Researcher: The target is a YqcC-like domain-containing protein from Shewanella.

Target sequence: MRTVNAREKLLALETELAKQGLLSTVAPTEQALASTTPFACDVMPFEQWLQFIFLPKMHYLIDNQMPLPTAISIAPMAEHVWAANIEYKRVIQLLTELDALLSHAP

Starting minibinder sequence: SDVIDNYTDPREALEAFFKELSEKHKGSPRAMRIVRTLEKAMMGLLEFYADDFTNEQLMPFVRASAVFSIRFLRKYGVN

Modeller: All structures and outcomes here are computed predictions, and none comes from an experiment.

Researcher: The first trial is L45->I. In the binder's third helix, L45 rests against target P38, F39 and W49. Could this swap cost the binder some of its grip?

Modeller: Yes, the predicted grip loosens. I45 reaches only target F39, and nearby binder E47 loses its hydrogen bonds to target T70 and the backbone of A71. Isoleucine is as hydrophobic as leucine but branches closer to the backbone, which probably fits this patch less well. L45 stays.

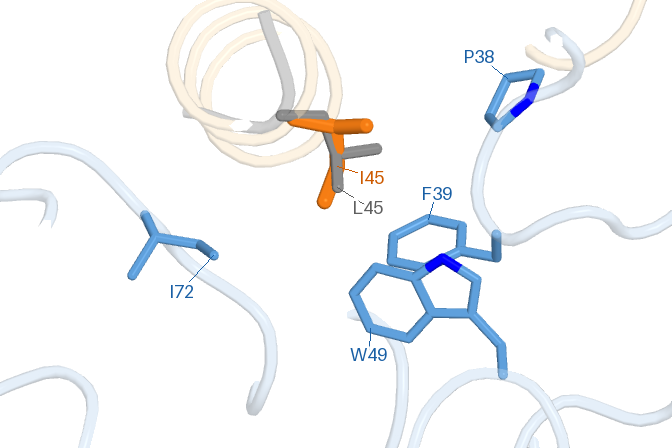
Binder L45->I beside target P38, F39, W49 and I72, with the old side chain in gray, the new one in orange and target residues in blue. These views use one predicted model apiece and draw its polar contacts as dashes; the description keeps to bonds found in a majority of the models.

Researcher: Binder I34, also in helix 3, has no lasting contact with the target. Does I34->Q weaken or strengthen the association?

Modeller: It does neither in the predictions. Q34 also stays clear of the target, which may be why a polar side chain can replace a hydrophobic one here. Binder F72 loses touch with target M77 at no evident cost. The starting sequence remains the best design so far.

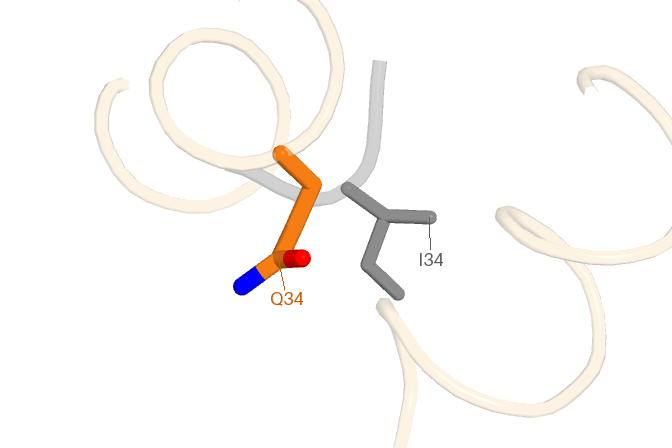
Binder I34->Q, with no target residue close enough to draw.

Researcher: Binder D52, at the end of helix 3, forms a salt bridge with target K57. If the D52->E variant were made, would it lose grip?

Modeller: No, its grip is expected to stay about the same. E52 keeps the salt bridge, and its longer side chain also lies against target K57. That extra contact seems to add little, and the swap is not carried forward.

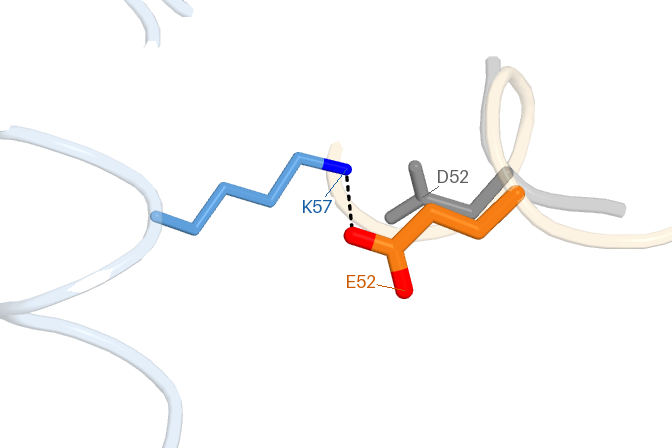
Binder D52->E next to target K57.

Researcher: Binder P60 sits in helix 4 and only grazes target T36. What is your verdict on P60->A: a help, a hindrance or neither?

Modeller: A large help to predicted binding. A60 still only grazes target T36, but binder Q57 now settles against that residue. Meanwhile binder A64, F68 and F72 lose contact with target T37, F39 and M77, respectively, so the contacts alone don't explain the gain. Proline lacks the backbone NH used in helical hydrogen bonding, and removing it may let helix 4 take a better shape. This variant becomes the best design so far.

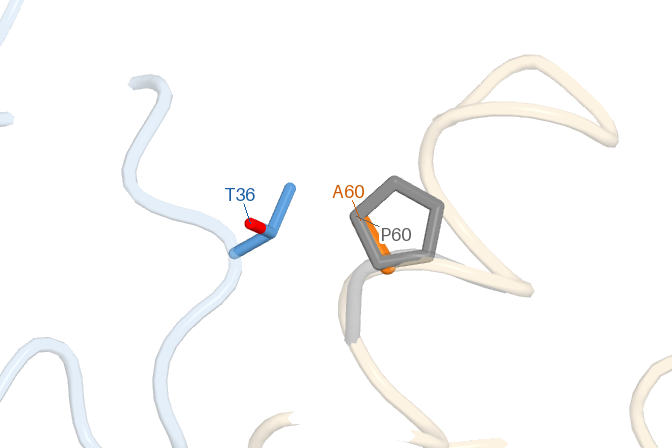
Binder P60->A next to target T36.

Researcher: The next swap replaces that alanine, with its faint touch on target T36. Will the target be bound less tightly after A60->R?

Modeller: No, about equally tightly, as modelled. R60 likewise just brushes target T36. Alanine and arginine differ greatly in size and charge but both suit a helix, which supports the idea that losing proline was what mattered. A60 stays.

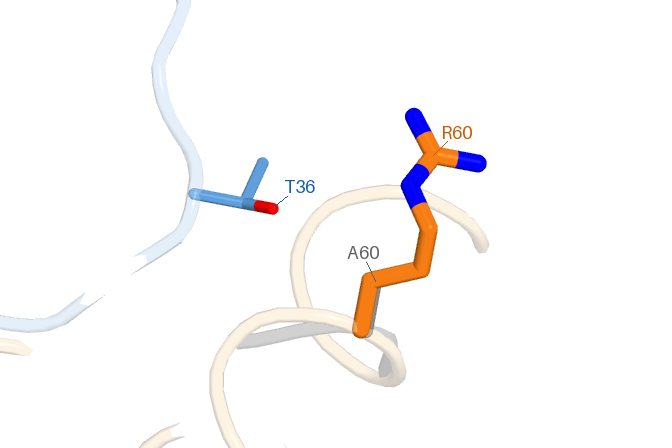
Binder A60->R next to target T36.

Researcher: Binder K40, in helix 3, lies against target S73. Could K40->V cost the binder some grip?

Modeller: Yes, the computed grip loosens. V40 only skims target A71 and S73, and contacts gained by binder F61 and A64 with target T37 don't make up for it. Valine is probably too short to cover the surface that lysine reaches, and it is also less suited to a helix. K40 is retained.

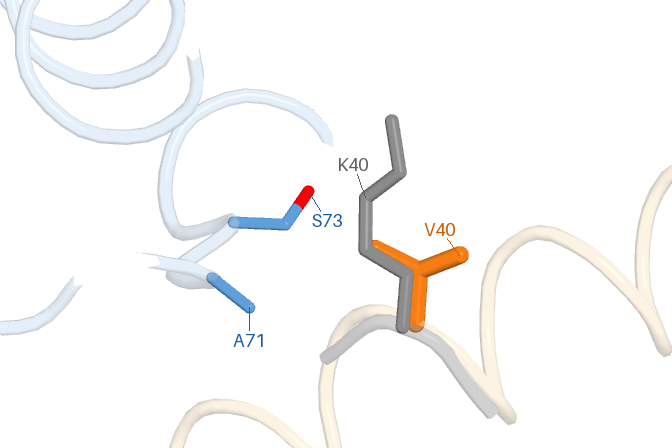
Binder K40->V beside target A71 and S73.

Researcher: Binder F53, in the loop between helices 3 and 4, rests on target T36. Does F53->W weaken or strengthen the association?

Modeller: It strengthens the predicted association. W53 still rests on target T36, while binder Y49 gains contact with target I53, and binder F61 and A64 with target T37. The larger ring may seat the loop in a way that brings both neighbouring helices closer to the target. W53 joins A60 in the best design so far.

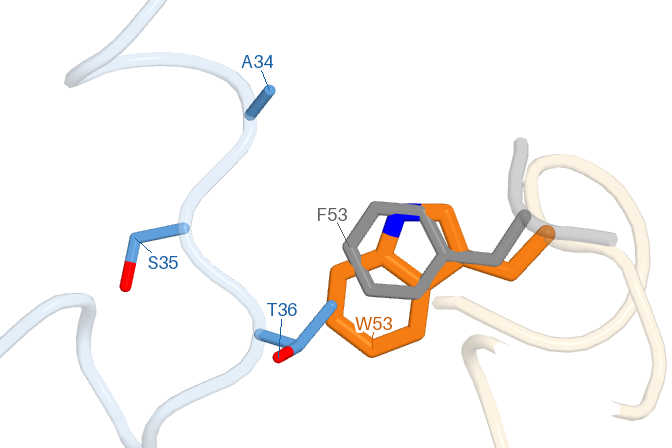
Binder F53->W beside target A34, S35 and T36.

Researcher: W53->S exchanges that ring on target T36 for a small polar side chain. If this variant were made, would it lose grip?

Modeller: Yes, its grip is predicted to loosen sharply. S53 has no stable target contact. Binder F48 and Y49 come away from target I53, and binder D52 no longer lies against target K57, although binder A41 and M42 pick up target M77 and F39. The ring seems to support the neighbouring end of helix 3 as well as making its own contact. W53 stays.

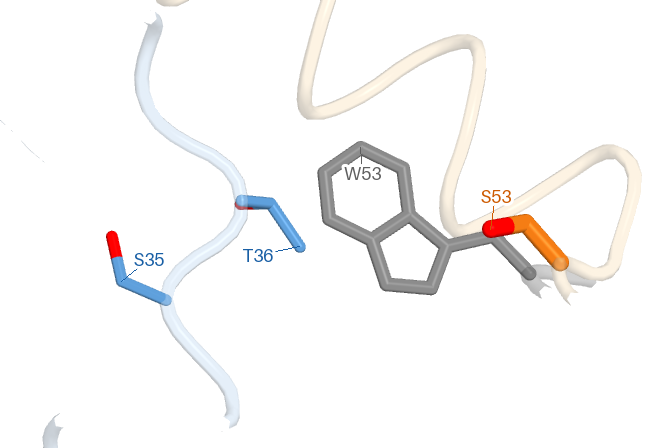
Binder W53->S beside target S35 and T36.

Researcher: Binder E47, in helix 3, touches target P69 and hydrogen-bonds to the target's T70 side chain and T70 and A71 backbone. Is E47->Q a help, a hindrance or neither?

Modeller: Neither, really, for modelled binding. Q47 preserves all those contacts. Glutamine has the same reach and can also accept hydrogen bonds, so the site appears to depend on polar geometry more than on negative charge. The design keeps E47.

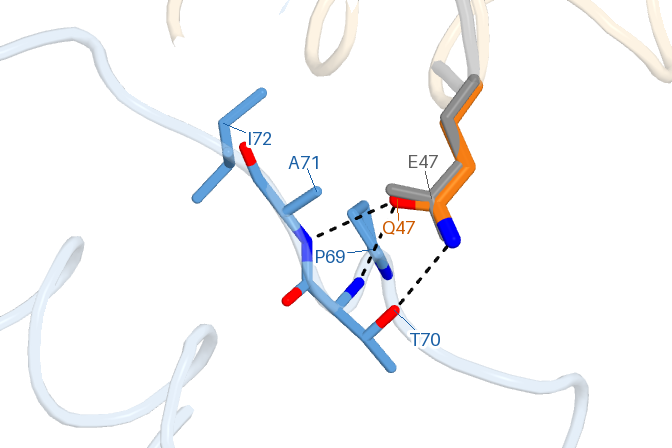
Binder E47->Q beside target P69, T70, A71 and I72.

Researcher: Back to binder L45 and its contacts with target P38, F39 and W49. Will the target be bound less tightly after L45->V?

Modeller: Yes, less tightly, according to the prediction. V45 holds on to target F39 alone, and new contacts from binder A41 and M42 to target M77 and F39 don't compensate. Valine and isoleucine both branch at the beta carbon and lose the same partners, suggesting that this patch needs bulk farther from the backbone. L45 remains.

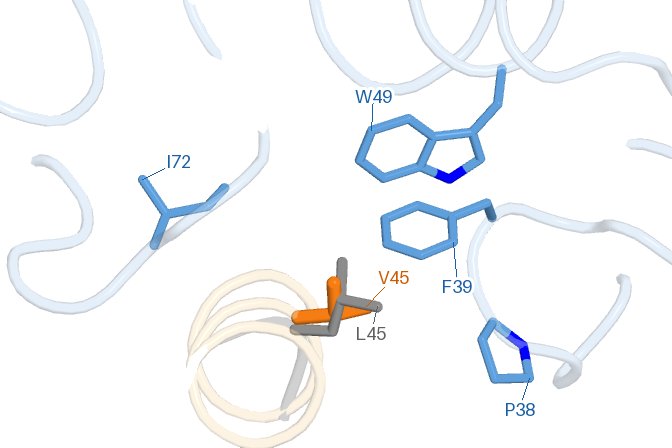
Binder L45->V beside target P38, F39, W49 and I72.

Researcher: W53->R puts a long, charged side chain where the binder's tryptophan meets target T36. Could that cost some grip?

Modeller: Yes, the predicted grip loosens greatly. R53 leaves target T36 and only brushes target L33 and S35. As with serine, binder F48 and Y49 lose target I53, and binder D52 stops lying against target K57, though F48 gains target M58. Length alone is apparently no substitute for a broad aromatic face, so W53 is kept.

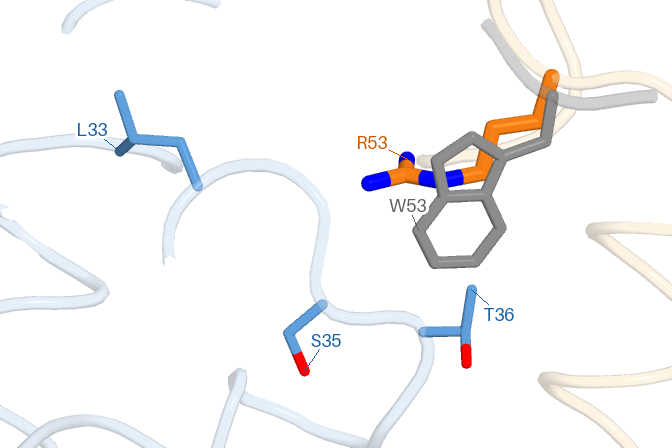
Binder W53->R beside target L33, S35 and T36.

Researcher: In the best design so far, A41 in helix 3 makes only glancing contact with target S73. Does A41->M weaken or strengthen the association?

Modeller: It strengthens it, as computed. M41 nestles among target F39, S73, P76 and M77, probably filling a largely hydrophobic hollow that alanine leaves open. That seems to outweigh binder F61 and A64 losing target T37, and binder F72 losing target M77. M41 is carried forward with W53 and A60.

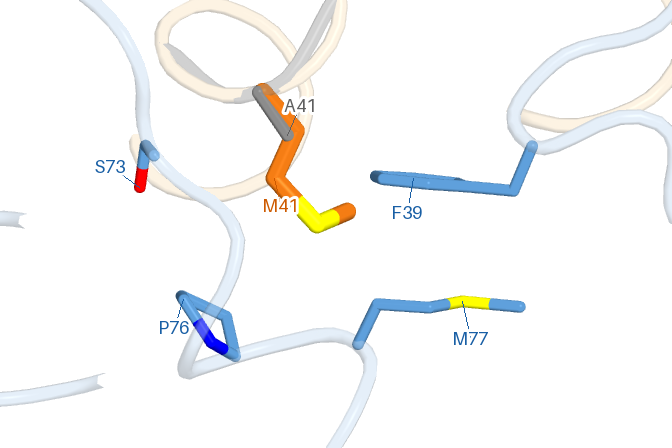
Binder A41->M beside target F39, S73, P76 and M77.

Researcher: Binder S22, in helix 2, makes no persistent target contact. If the S22->K variant were made, would it lose grip?

Modeller: No, its expected grip is about the same. K22 doesn't engage the target either, so the added charge is probably too remote to matter. The swap is left out.

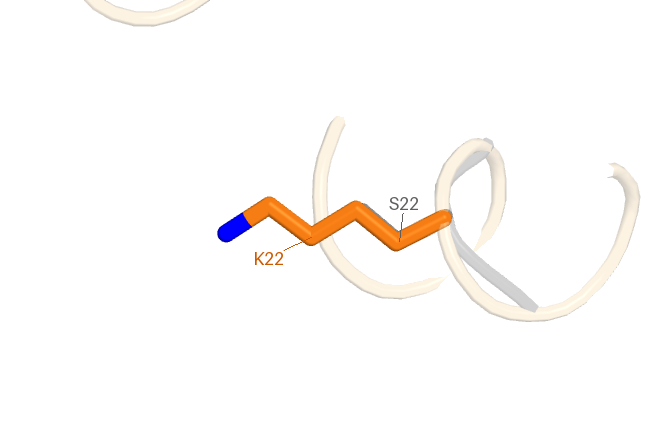
Binder S22->K, with no target residue near enough to be shown.

Researcher: Binder M41 touches target F39, S73, P76 and M77. What is your verdict on M41->I: a help, a hindrance or neither?

Modeller: Neither, in the predictions. I41 keeps target F39 and P76 but gives up S73 and M77. Elsewhere, binder K40 meets target S73, binder F61 and A64 regain target T37, and binder F48 loses target I53. These shifts may balance out, and hydrophobic contact with target F39 and P76 may be the main requirement. M41 stays.

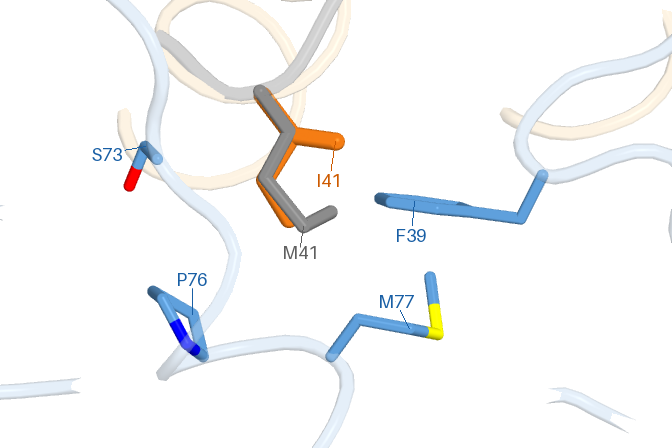
Binder M41->I beside target F39, S73, P76 and M77.

Researcher: Binder D52 now both lies against target K57 and forms a salt bridge with it. Will the target be bound less tightly after D52->I?

Modeller: No, it is predicted to be bound about as tightly. I52 loses the salt bridge but still leans on target K57. Since glutamate is also tolerated, contact with the lysine may be enough, with the charge pair adding little, as often happens where water competes. D52 is retained.

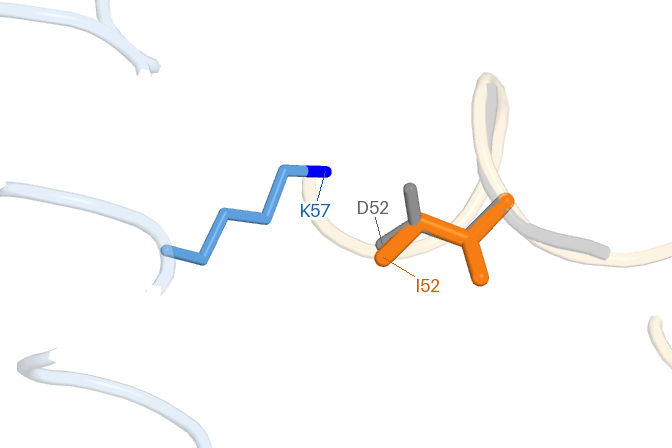
Binder D52->I next to target K57.

Researcher: Binder F72, in helix 4, sits against target H80. Could F72->H cost the binder some grip?

Modeller: No, the modelled grip stays much as before. H72 still meets target H80, and binder A60 gains contact with target T36. A smaller, more polar ring seems adequate here, but it offers no clear advantage and F72 stays.

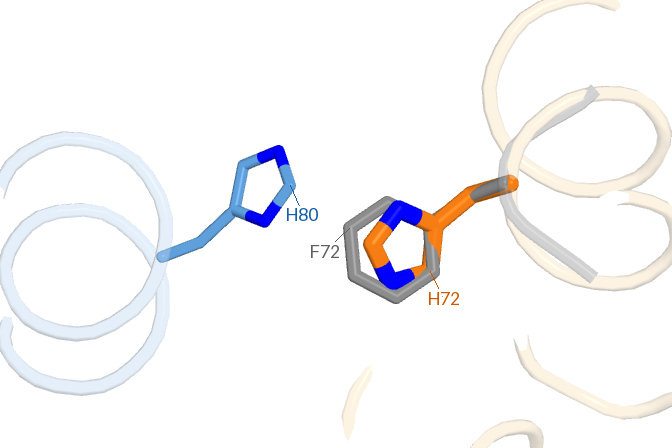
Binder F72->H next to target H80.

Researcher: Binder D51, near the end of helix 3, has no sustained contact with the target. Does D51->N weaken or strengthen the association?

Modeller: It does neither, as computed. N51 also finds no lasting partner on the target, suggesting that the charge at this position contributes little. The best design so far is unchanged.

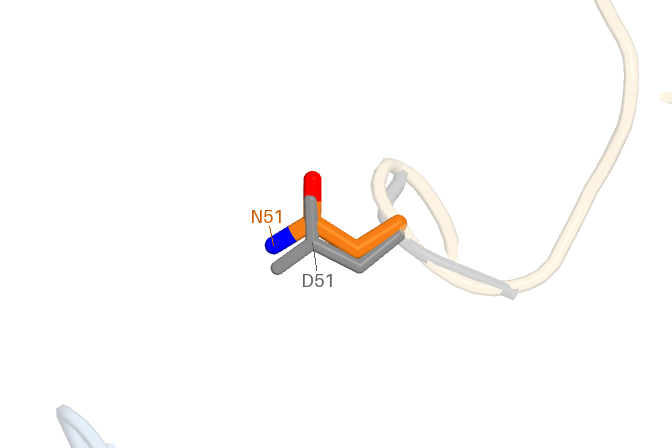
Binder D51->N, with no target residue close enough to appear.

Researcher: Binder F68, in helix 4, contacts target P38, C41 and M77. If the F68->H variant were made, would it lose grip?

Modeller: No, its predicted grip stays about the same. H68 gives up those partners and touches target T37 instead. The contacts don't explain why that trade costs so little. F68 is kept.

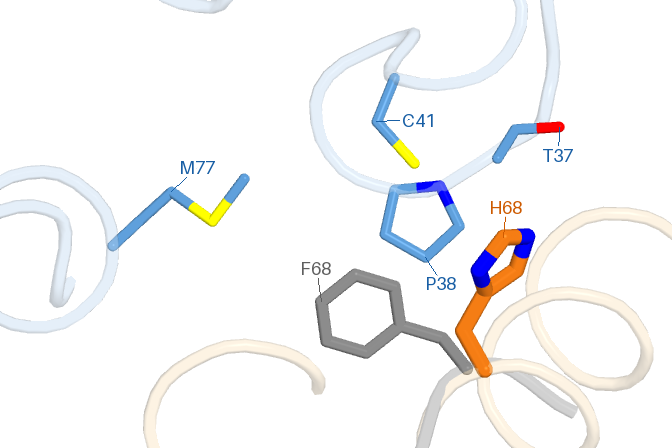
Binder F68->H beside target T37, P38, C41 and M77.

Researcher: Which design comes out best overall?

Modeller: The one carrying A41->M/F53->W/P60->A. It is predicted to bind far better than the starting design, and its interface is modelled with confidence.

Final sequence: SDVIDNYTDPREALEAFFKELSEKHKGSPRAMRIVRTLEKMMMGLLEFYADDWTNEQLMAFVRASAVFSIRFLRKYGVN

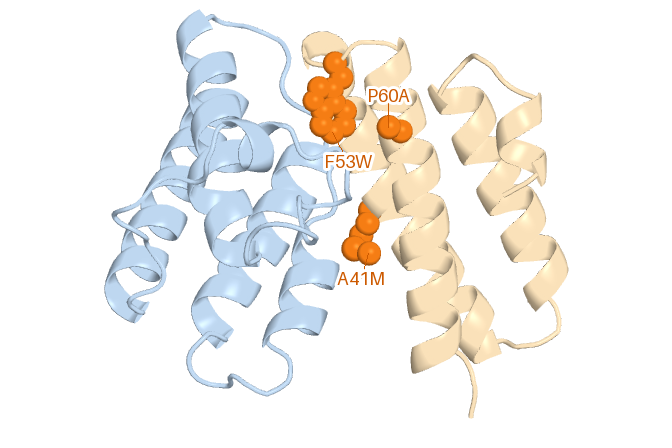
The whole final complex, with the target in pale blue, the binder in pale orange and the side chains that differ from the start as orange spheres.

Researcher: What does this target want from a binder?

Modeller: The predictions favor a mostly hydrophobic face built from helices 3 and 4 and the loop between them. At binder position 41, they favor a sizeable hydrophobic side chain, methionine or isoleucine, against target F39 and P76. At 45, they favor leucine, spanning target P38, F39 and W49. At 53, they favor a large aromatic ring on target T36, with tryptophan ahead of phenylalanine. Position 60 hardly meets the target but seems to need a helix-friendly residue, and alanine and arginine serve equally.

Binder position 47 hydrogen-bonds to target T70 and A71 with either glutamate or glutamine. Position 52 can do without its salt bridge, and 68 and 72 each tolerate histidine. Binder F48 lies against target I53, F54, K57 and I72, and binder Y49 hydrogen-bonds to target W49. Both look central, but no trial varies them, so their importance is only inferred.

The choices to avoid, on these predictions, are proline at binder position 60, serine or arginine at 53, isoleucine or valine at 45, and valine in place of the long lysine at 40.